User: Which sequences are we starting from?

Model: The target is the HTH lysR-type domain-containing protein from Pseudomonadota; this family binds DNA through a helix-turn-helix.
Target: MRDLNDLYYFVQVVDYGGFAPAGRALGMPKSKLSRRIALLEESLGVRLLQRSSRRFAVTDIGQEYYQRCQAMLVC
The binder is a nanobody, numbered here sequentially along the chain rather than by an antibody scheme.
Starting binder: QVQLVESGGGLVQAGDSLRLSCAASGLTGPTLASGWFRQAPGREREFVASIFWDGFPPYGTDSVKGRFAISRDNAKNTMYLQMNSLKPEDTAVYYCAALEIFKGRGYRQYWGQGTQVTVSS

Predicted structure:
């Protein structure tokens, strides 16, 4: 089963280096992508991405989630 | 059927310690991370601490940093929260949560039913 979810969206945002390029790759408006990831952060209780950065940035805990999600998703 | 069962809550005095346990059963895929949240009466549920499947890094909110320690025993599929130097402000229902990853990039977050911790002054 292939299930697109907010963790997958987060991995794609990191891989593409931002919401805009990830949104183009996924065929999603970047505002929807950003909202989905914000809801994921709320449910996890952590910030995965920097909220006020003018440049794309991943938080320290976000890097840990990214590395582990990427490894698990490859499997 | 996924079940998370908390235990170890109770009534204690300020300065006491408690150890909470969260036993997980019925998970069909690997758990990426698990953690603890708490909700005091009239307040929103707040994050307390989390730990990844491999046990690193433990991560905790500032208000409990240095007092609470999270750990995990993967052989028993059990997560622990050691709560030291308890304060009345720590009074809440404590919930464990687990984030399960499925093949094909699915995920699901599961919640326990909660265990009451009451700290009297």
């Amino acid at each position: 089963m292939r299930d697109l979810n907010d963790l997958y969206y987060f991995v794609q945002v990191v891989d593409y280096g931002g919401f805009a390029p990830a949104g183009r790759a996924l065929g999603m408006p970047k505002s929807k992508l950003s909202r989905r990831i914000a809801l994921l952060e709320e449910s996890l209780g952590v910030r995965l991405l920097q909220r006020s950065s003018r440049r794309f940035a991943v938080t320290d805990i976000g890097q840990e989630y990214y590395q582990r999600c990427q490894a698990m998703l490859v499997c | 059927q996924v079940q998370l069962v908390e235990s170890g809550g109770g009534l204690v005095q300020a300065g006491d310690s408690l150890r909470l346990s969260c036993a997980a059963s019925g998970l069909t895929g690997p758990t990426l991370a698990s953690g603890w949240f708490r909700q005091a009466p009239g307040r929103e549920r707040e994050f307390v601490a989390s730990i990844f499947w491999d046990g690193f890094p433990p991560y905790g909110t500032d208000s409990v940093k240095g007092r609470f320690a999270i750990s995990r025993d993967n052989a028993k599929n059990t997560m622990y929260l050691q709560m030291n130097s308890l304060k009345p402000e720590d009074t809440a229902v404590y919930y464990c949560a687990a984030l399960e990853i499925f093949k094909g990039r699915g995920y699901r977050q599961y919640w326990g039913q909660g265990t009451q911790v009451t700290v009297s002054s």

User: What does the site look like?

Model: The target surface in question combines the start of the chain (M1 to N5), a helix with D6, L7, Y8 and V11, the stretch around L44 to V46, and a helix running from I61 through E64, Y65, R68, C69 and M72 to L73. It is largely greasy, with charges at D3, E64 and R68. The starting binder has no reliably placed pose, so its contacts can't be read. Everything here, poses and outcomes alike, is estimated by computation from predicted interfaces; none of it has been measured.

User: The starting design is the baseline, then. What does F52D do, in CDR2?

Model: It swaps a large aromatic for a small, negatively charged side chain. No contacts can be assigned to F52 at this stage. The mutant is predicted to be deleterious, so the baseline stays. D52 has no dependable placement either, and the contacts therefore don't explain the loss.

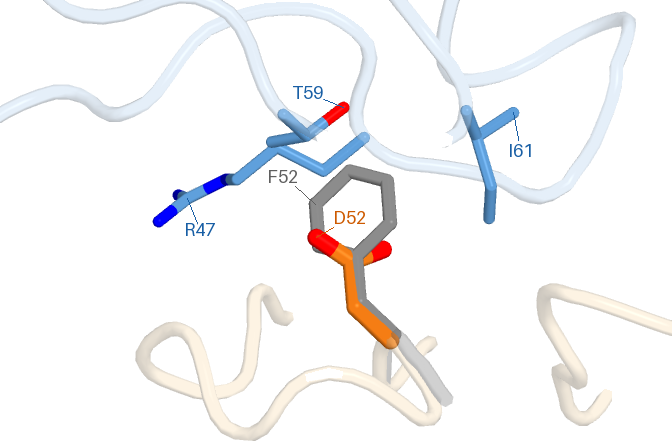
Close-up of F52D, with the old side chain in gray, the new one in orange and target residues R47, T59 and I61 in blue. Each close-up shows one of several predicted models, with close polar atoms joined by dashes; the text counts only contacts that most of the models share.

User: What about F52S together with R108E, the latter in CDR3?

Model: The first substitution trades an aromatic for a small polar residue, and the second reverses a charge. Neither old residue has a readable contact. The pair ranks worse in the predictions and is dropped. With both new residues also unplaced, nothing shows which substitution matters more, or why.

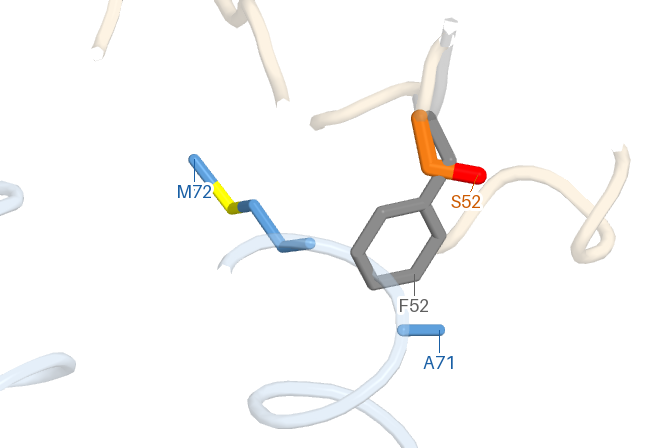
Close-up of F52S, with target residues A71 and M72 drawn.

User: Now R105L, also in CDR3?

Model: This removes a positive charge and leaves a greasy side chain. R105 has no contact we can trust beforehand. The mutant is computed to be favorable and becomes the new baseline. L105 now sits against the target's L7, Y8, V11, C69 and L73. A likely reason is that an uncharged, greasy side chain suits this mostly greasy patch.

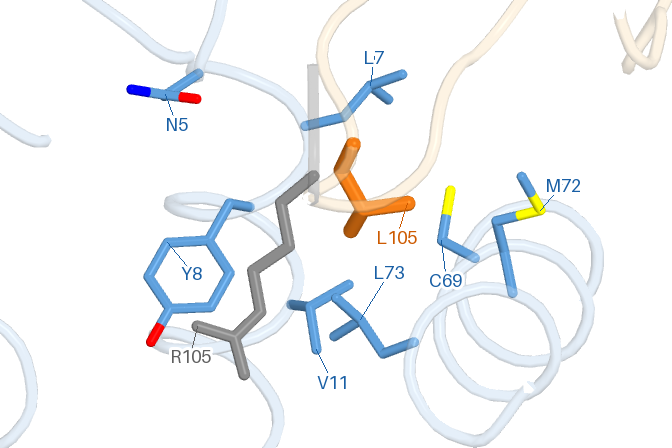
Close-up of R105L, with target residues N5, L7, Y8, V11, C69, M72 and L73 drawn.

User: With that as the baseline, how does L32F in CDR1 fare?

Model: L32 touches the target's Y65 and R68, and phenylalanine is a bulkier, aromatic replacement. The substitution is expected to hurt, so L32 stays. F32 meets only C69, in a different pose. The loss of the earlier contacts may contribute, though the changed pose makes any single cause uncertain.

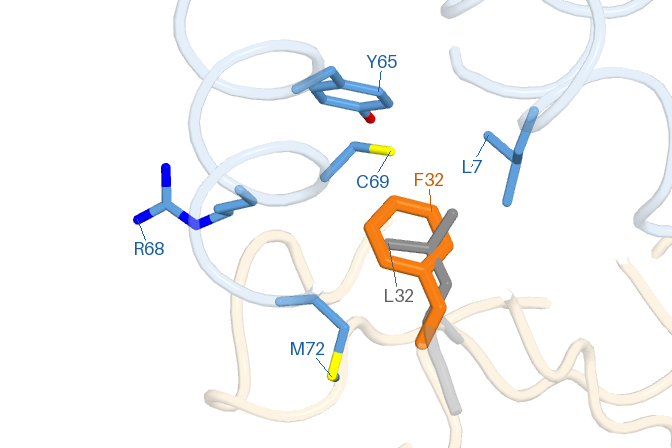
Close-up of L32F, with the old binder laid onto the new pose and target residues L7, Y65, R68, C69 and M72 drawn.

User: And F52Y, which keeps the ring and adds a hydroxyl?

Model: F52 now has a readable place, against the target's I61, E64, Y65 and R68. F52Y is predicted to be strongly deleterious, and the baseline is unchanged. Y52 has no reliable pose. Since the hydroxyl is the only addition, its polarity or extra size is probably poorly accommodated here.

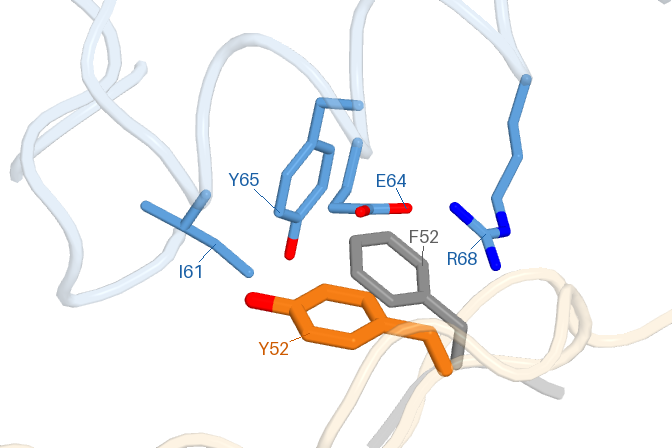
Close-up of F52Y, with the variant laid onto the earlier design's pose and target residues I61, E64, Y65 and R68 drawn.

User: Suppose L32F returns, this time with P58I in CDR2?

Model: L32 still touches Y65 and R68 on the target, while P58 has no lasting contact. The double mutant ranks better by prediction and is carried forward as the baseline. F32 reaches Y65, R68, C69 and M72; I58 meets I61; and the binder's F56 gains E64. In exchange, F47 loses G45, F52 loses I61 and P57 loses E64. L32F alone was unfavorable, so its partner appears to matter, but P58I alone is untested.

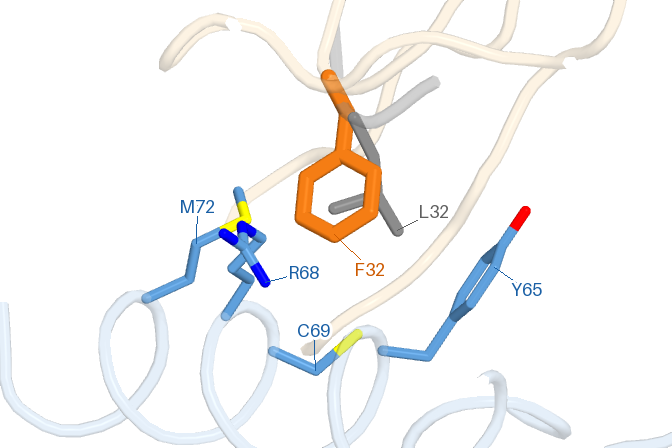
Close-up of L32F, with target residues Y65, R68, C69 and M72 drawn.

User: Next, F52N with F56H, both in CDR2?

Model: F52 lies against the target's E64, Y65 and R68, and F56 against E64 and R68. Replacing both phenylalanines brings a large predicted loss, so both are kept. Neither N52 nor H56 can be placed with confidence. Losing two greasy aromatics at once plausibly weakens the contact, but the shares can't be separated.

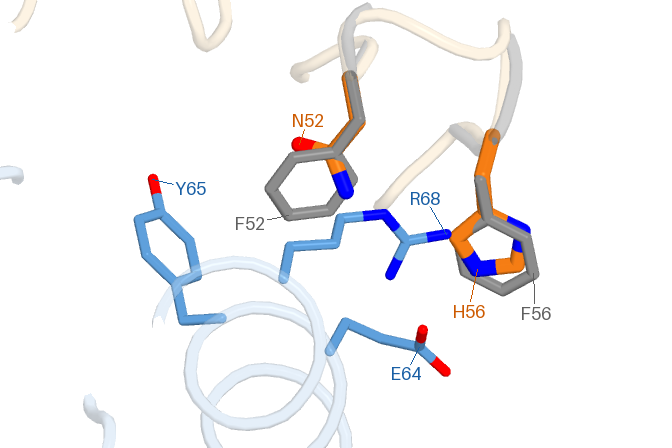
Close-up of F52N and F56H, with the variant laid onto the earlier design's pose and target residues E64, Y65 and R68 drawn.

User: What if F32 loses its side chain altogether, as F32G?

Model: F32 covers the target's Y65, R68, C69 and M72. The mutant is computed to be highly unfavorable, and F32 remains. G32 keeps only a marginal contact with M72, and the pose differs. Glycine simply has no side chain to fill the space, which is the likely reason.

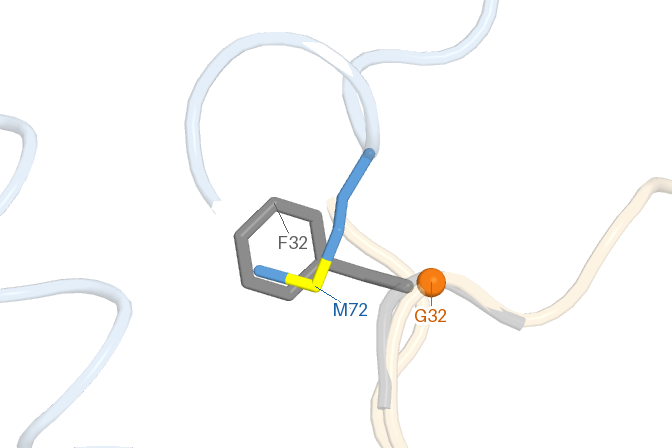
Close-up of F32G, with the old binder laid onto the new pose and target residue M72 drawn.

User: Then a gentler change at the same place, F32Y?

Model: The same four target contacts are at stake, and the ring is retained. Even so, F32Y is expected to hurt badly and is set aside. The Y32 side chain hydrogen-bonds to the backbone of Y65 and C69 and still touches R68 and M72, but the pose shifts and L105 loses M72. The new hydrogen bonds evidently don't compensate in the prediction, perhaps because the added polar group disturbs the fit.

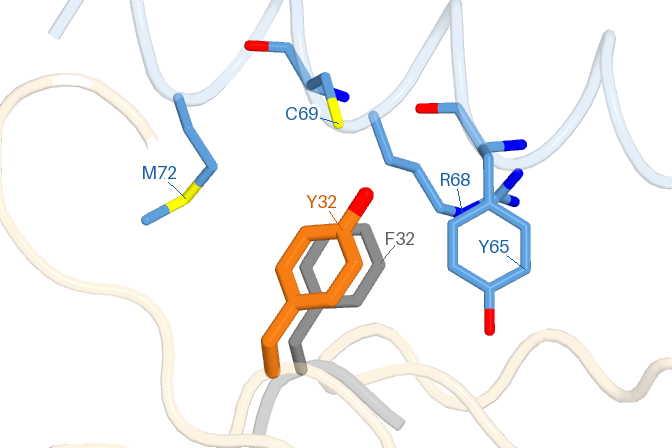
Close-up of F32Y, with target residues Y65, R68, C69 and M72 drawn.

User: How about F32L with L105R, which brings back both original residues?

Model: F32 has those same four contacts, and L105 touches the target's L7, Y8, V11, C69, M72 and L73. The pair is predicted to be neutral, so the baseline stands. L32 keeps Y65, R68 and M72, while R105 touches only N5 and Y8. The binder's P30 and W53 gain M72, F47 gains G45, and I101 loses L7. The gains elsewhere may offset the narrower contact at 105.

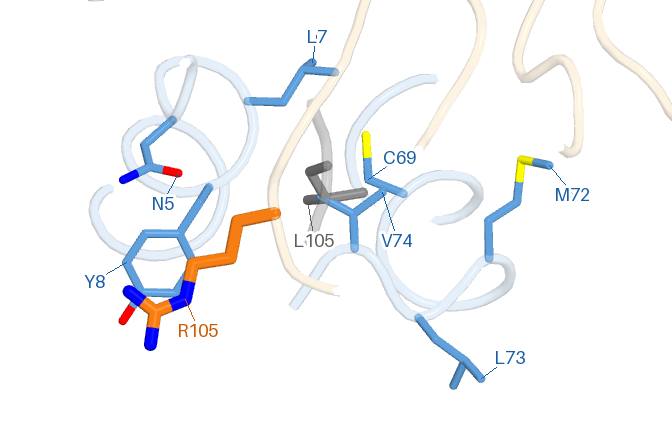
Close-up of L105R, with target residues N5, L7, Y8, C69, M72, L73 and V74 drawn.

User: And D54A in CDR2 with L105D?

Model: D54 forms a salt bridge with the target's R68, and L105 has the broad greasy contact just described. This double mutant carries a large predicted loss and is rejected. Neither new residue has a trustworthy position. Losing a charge pair and placing a negative charge in a greasy area could both hurt, but this mutant can't divide the blame.

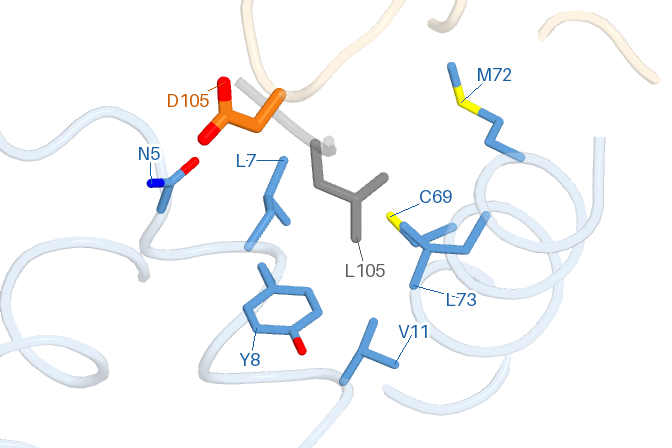
Close-up of L105D, with the variant laid onto the earlier design's pose and target residues N5, L7, Y8, V11, C69, M72 and L73 drawn.

User: Let me try F32L, W53Y and L105R together.

Model: F32 and L105 have the contacts already given, and W53 touches the target's R68. The triple mutant ranks level with the baseline in the predictions, so nothing changes. L32 keeps Y65, R68 and M72; Y53 touches R68 and M72; R105 only grazes L4, N5 and Y8. The pose shifts, P30 gains M72 and I101 loses L7. Again, new contacts may balance lost ones.

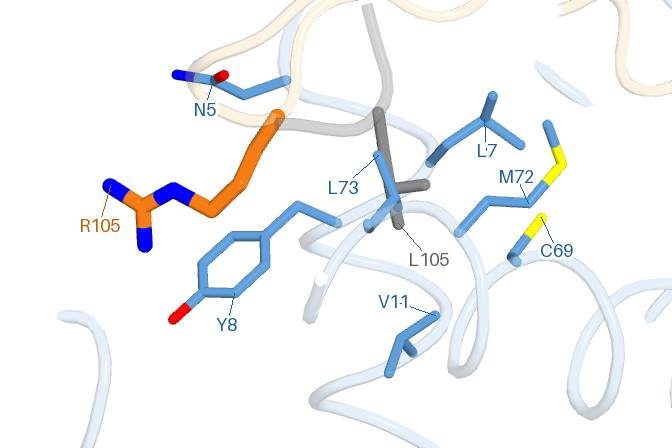
Close-up of L105R, with target residues N5, L7, Y8, V11, C69, M72 and L73 drawn.

User: What does D54Y do by itself?

Model: It replaces the acid that pairs with the target's R68 by a large, uncharged aromatic. The substitution is predicted to be severely deleterious, and D54 is retained. Y54 has no dependable pose. Tyrosine can't supply the negative charge that R68 pairs with, which is the simplest explanation.

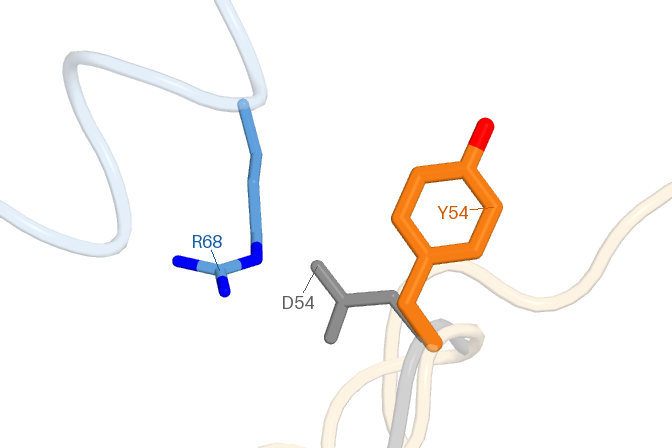
Close-up of D54Y, with the variant laid onto the earlier design's pose and target residue R68 drawn.

User: And I58V, L99P and G104S, the last two in CDR3?

Model: On the target, I58 touches I61, L99 touches L44 and Y65, and G104 only grazes N5, Y8 and L73. The mutant is computed to be far less favorable and goes no further. V58 moves to Y65, P99 to L4, and S104 has no lasting contact; the pose shifts and L105 loses V11. The contact around L99 is clearly rearranged, but no single substitution can be held responsible.

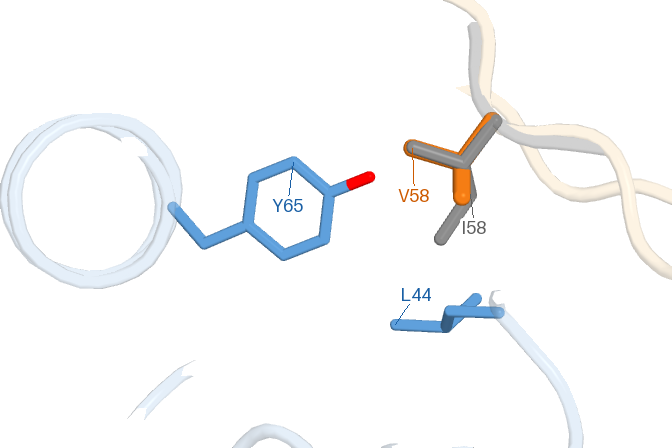
Close-up of I58V, with the old binder laid onto the new pose and target residues L44 and Y65 drawn.

User: Next, T31I and A33L in CDR1 with W53Y?

Model: T31 and A33 have no steady contact, and W53 touches the target's R68. The combination is expected to help and becomes the new baseline. L33 now meets Y65, Y53 keeps R68, and I31 still touches nothing steadily. Elsewhere, F47 gains G45, D54 adds closer packing to R68, and L99 trades L44 for L7, while I101 loses L7 and L105 loses M72. The larger greasy L33 may contribute, but the three aren't tested apart.

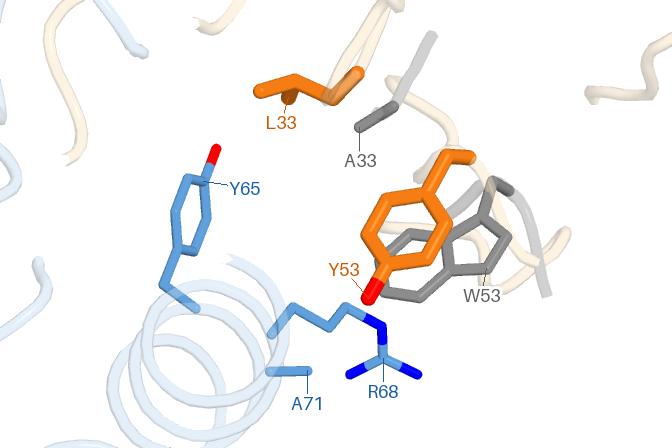
Close-up of W53Y and A33L, with target residues Y65, R68 and A71 drawn.

User: From there, I58Y with R108Y?

Model: I58 touches the target's I61 and Y65, while R108 touches M1 and D3 and forms a salt bridge with D3. A large predicted loss follows, and the baseline holds. Y58 meets V46 and I61, and Y108 meets L44. The pose shifts: Y53 gains M72, F102 gains L73, and L105 makes a backbone hydrogen bond with D6 but loses L7, Y8 and V11. Losing the D3 charge pair and the greasy contacts of L105 may both matter.

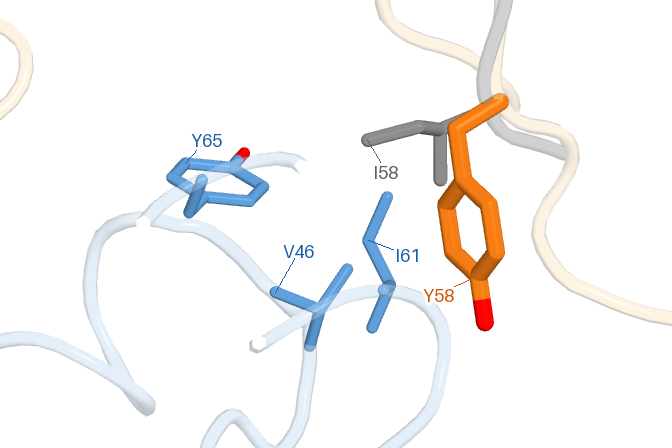
Close-up of I58Y, with target residues V46, I61 and Y65 drawn.

User: F32V with F56N?

Model: F32 now touches the target's L7, Y65, R68, C69 and M72, and F56 touches E64 and R68. The pair ranks far worse by prediction and is discarded. Neither V32 nor N56 is placed reliably. Both replacements are smaller and lack an aromatic ring, a plausible reason, though their effects remain entangled.

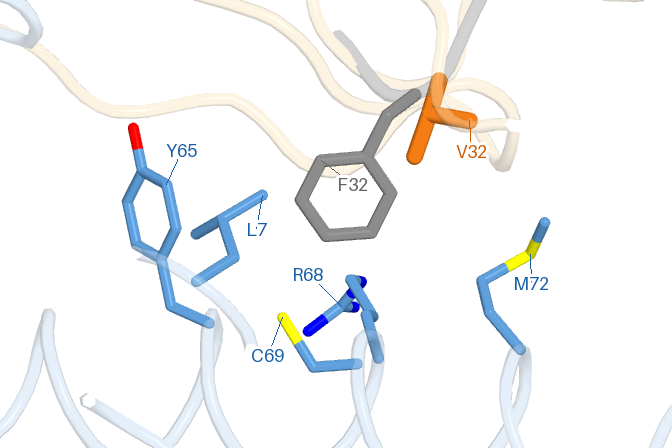
Close-up of F32V, with the variant laid onto the earlier design's pose and target residues L7, Y65, R68, C69 and M72 drawn.

User: And S34A, in CDR1?

Model: S34 has no steady target contact. The substitution is predicted to make essentially no difference, so S34 stays. A34 touches nothing steadily either, though F32 loses Y65. A small change away from the interface fits a neutral result.

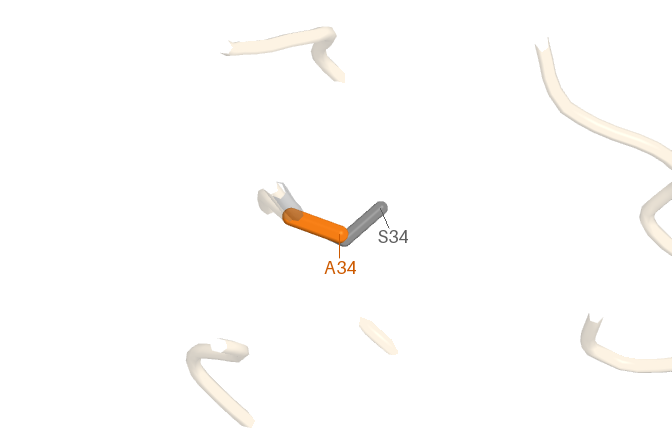
Close-up of S34A, with no target residue close enough to be drawn.

User: So which design comes out on top?

Model: The baseline carrying R105L, L32F, P58I, T31I, A33L and W53Y. It is computed to be far more favorable than the starting design, with a moderately confident interface.
Best design: QVQLVESGGGLVQAGDSLRLSCAASGLTGPIFLSGWFRQAPGREREFVASIFYDGFPIYGTDSVKGRFAISRDNAKNTMYLQMNSLKPEDTAVYYCAALEIFKGLGYRQYWGQGTQVTVSS

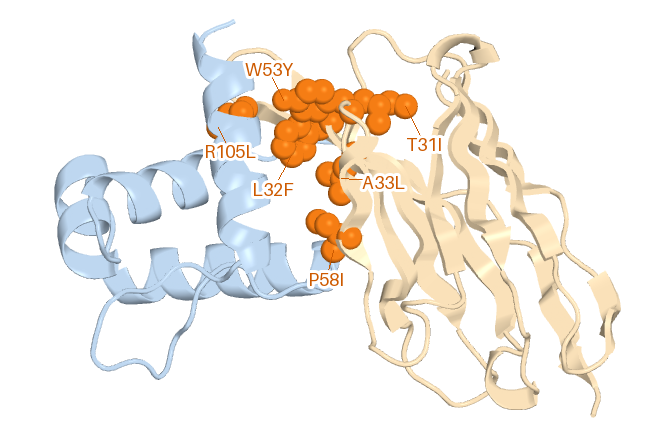
The whole final complex, with the target in pale blue, the binder in pale orange and the side chains that differ from the start as orange spheres.

User: What does this target want from a binder?

Model: The predictions favor aromatic, greasy side chains against the helix holding Y65, R68 and M72. At 52, phenylalanine is preferred, and even tyrosine alone is costly. At 32, phenylalanine works in the later designs, where glycine and tyrosine each fail; yet it hurt before P58I joined it, and leucine was tolerated alongside L105R. F56 also seems worth keeping, though its replacements were tested only in pairs.

Position 54 wants a negative charge facing R68: D54Y alone is a large predicted loss. At 105, leucine suits the greasy patch around L7, Y8 and V11, and it helped by itself. Arginine there was neutral in later combinations, so it isn't ruled out, while aspartate failed only together with D54A. R108 faces D3, and both pairs that removed it ranked worse, which hints at its value without proving it.

Isoleucine at 58, leucine at 33 and tyrosine at 53 belong to favorable combinations, but their separate contributions are unknown. What to avoid, on these predictions, is adding polarity at 52 or 32, stripping the side chain from 32, or giving up the acid at 54.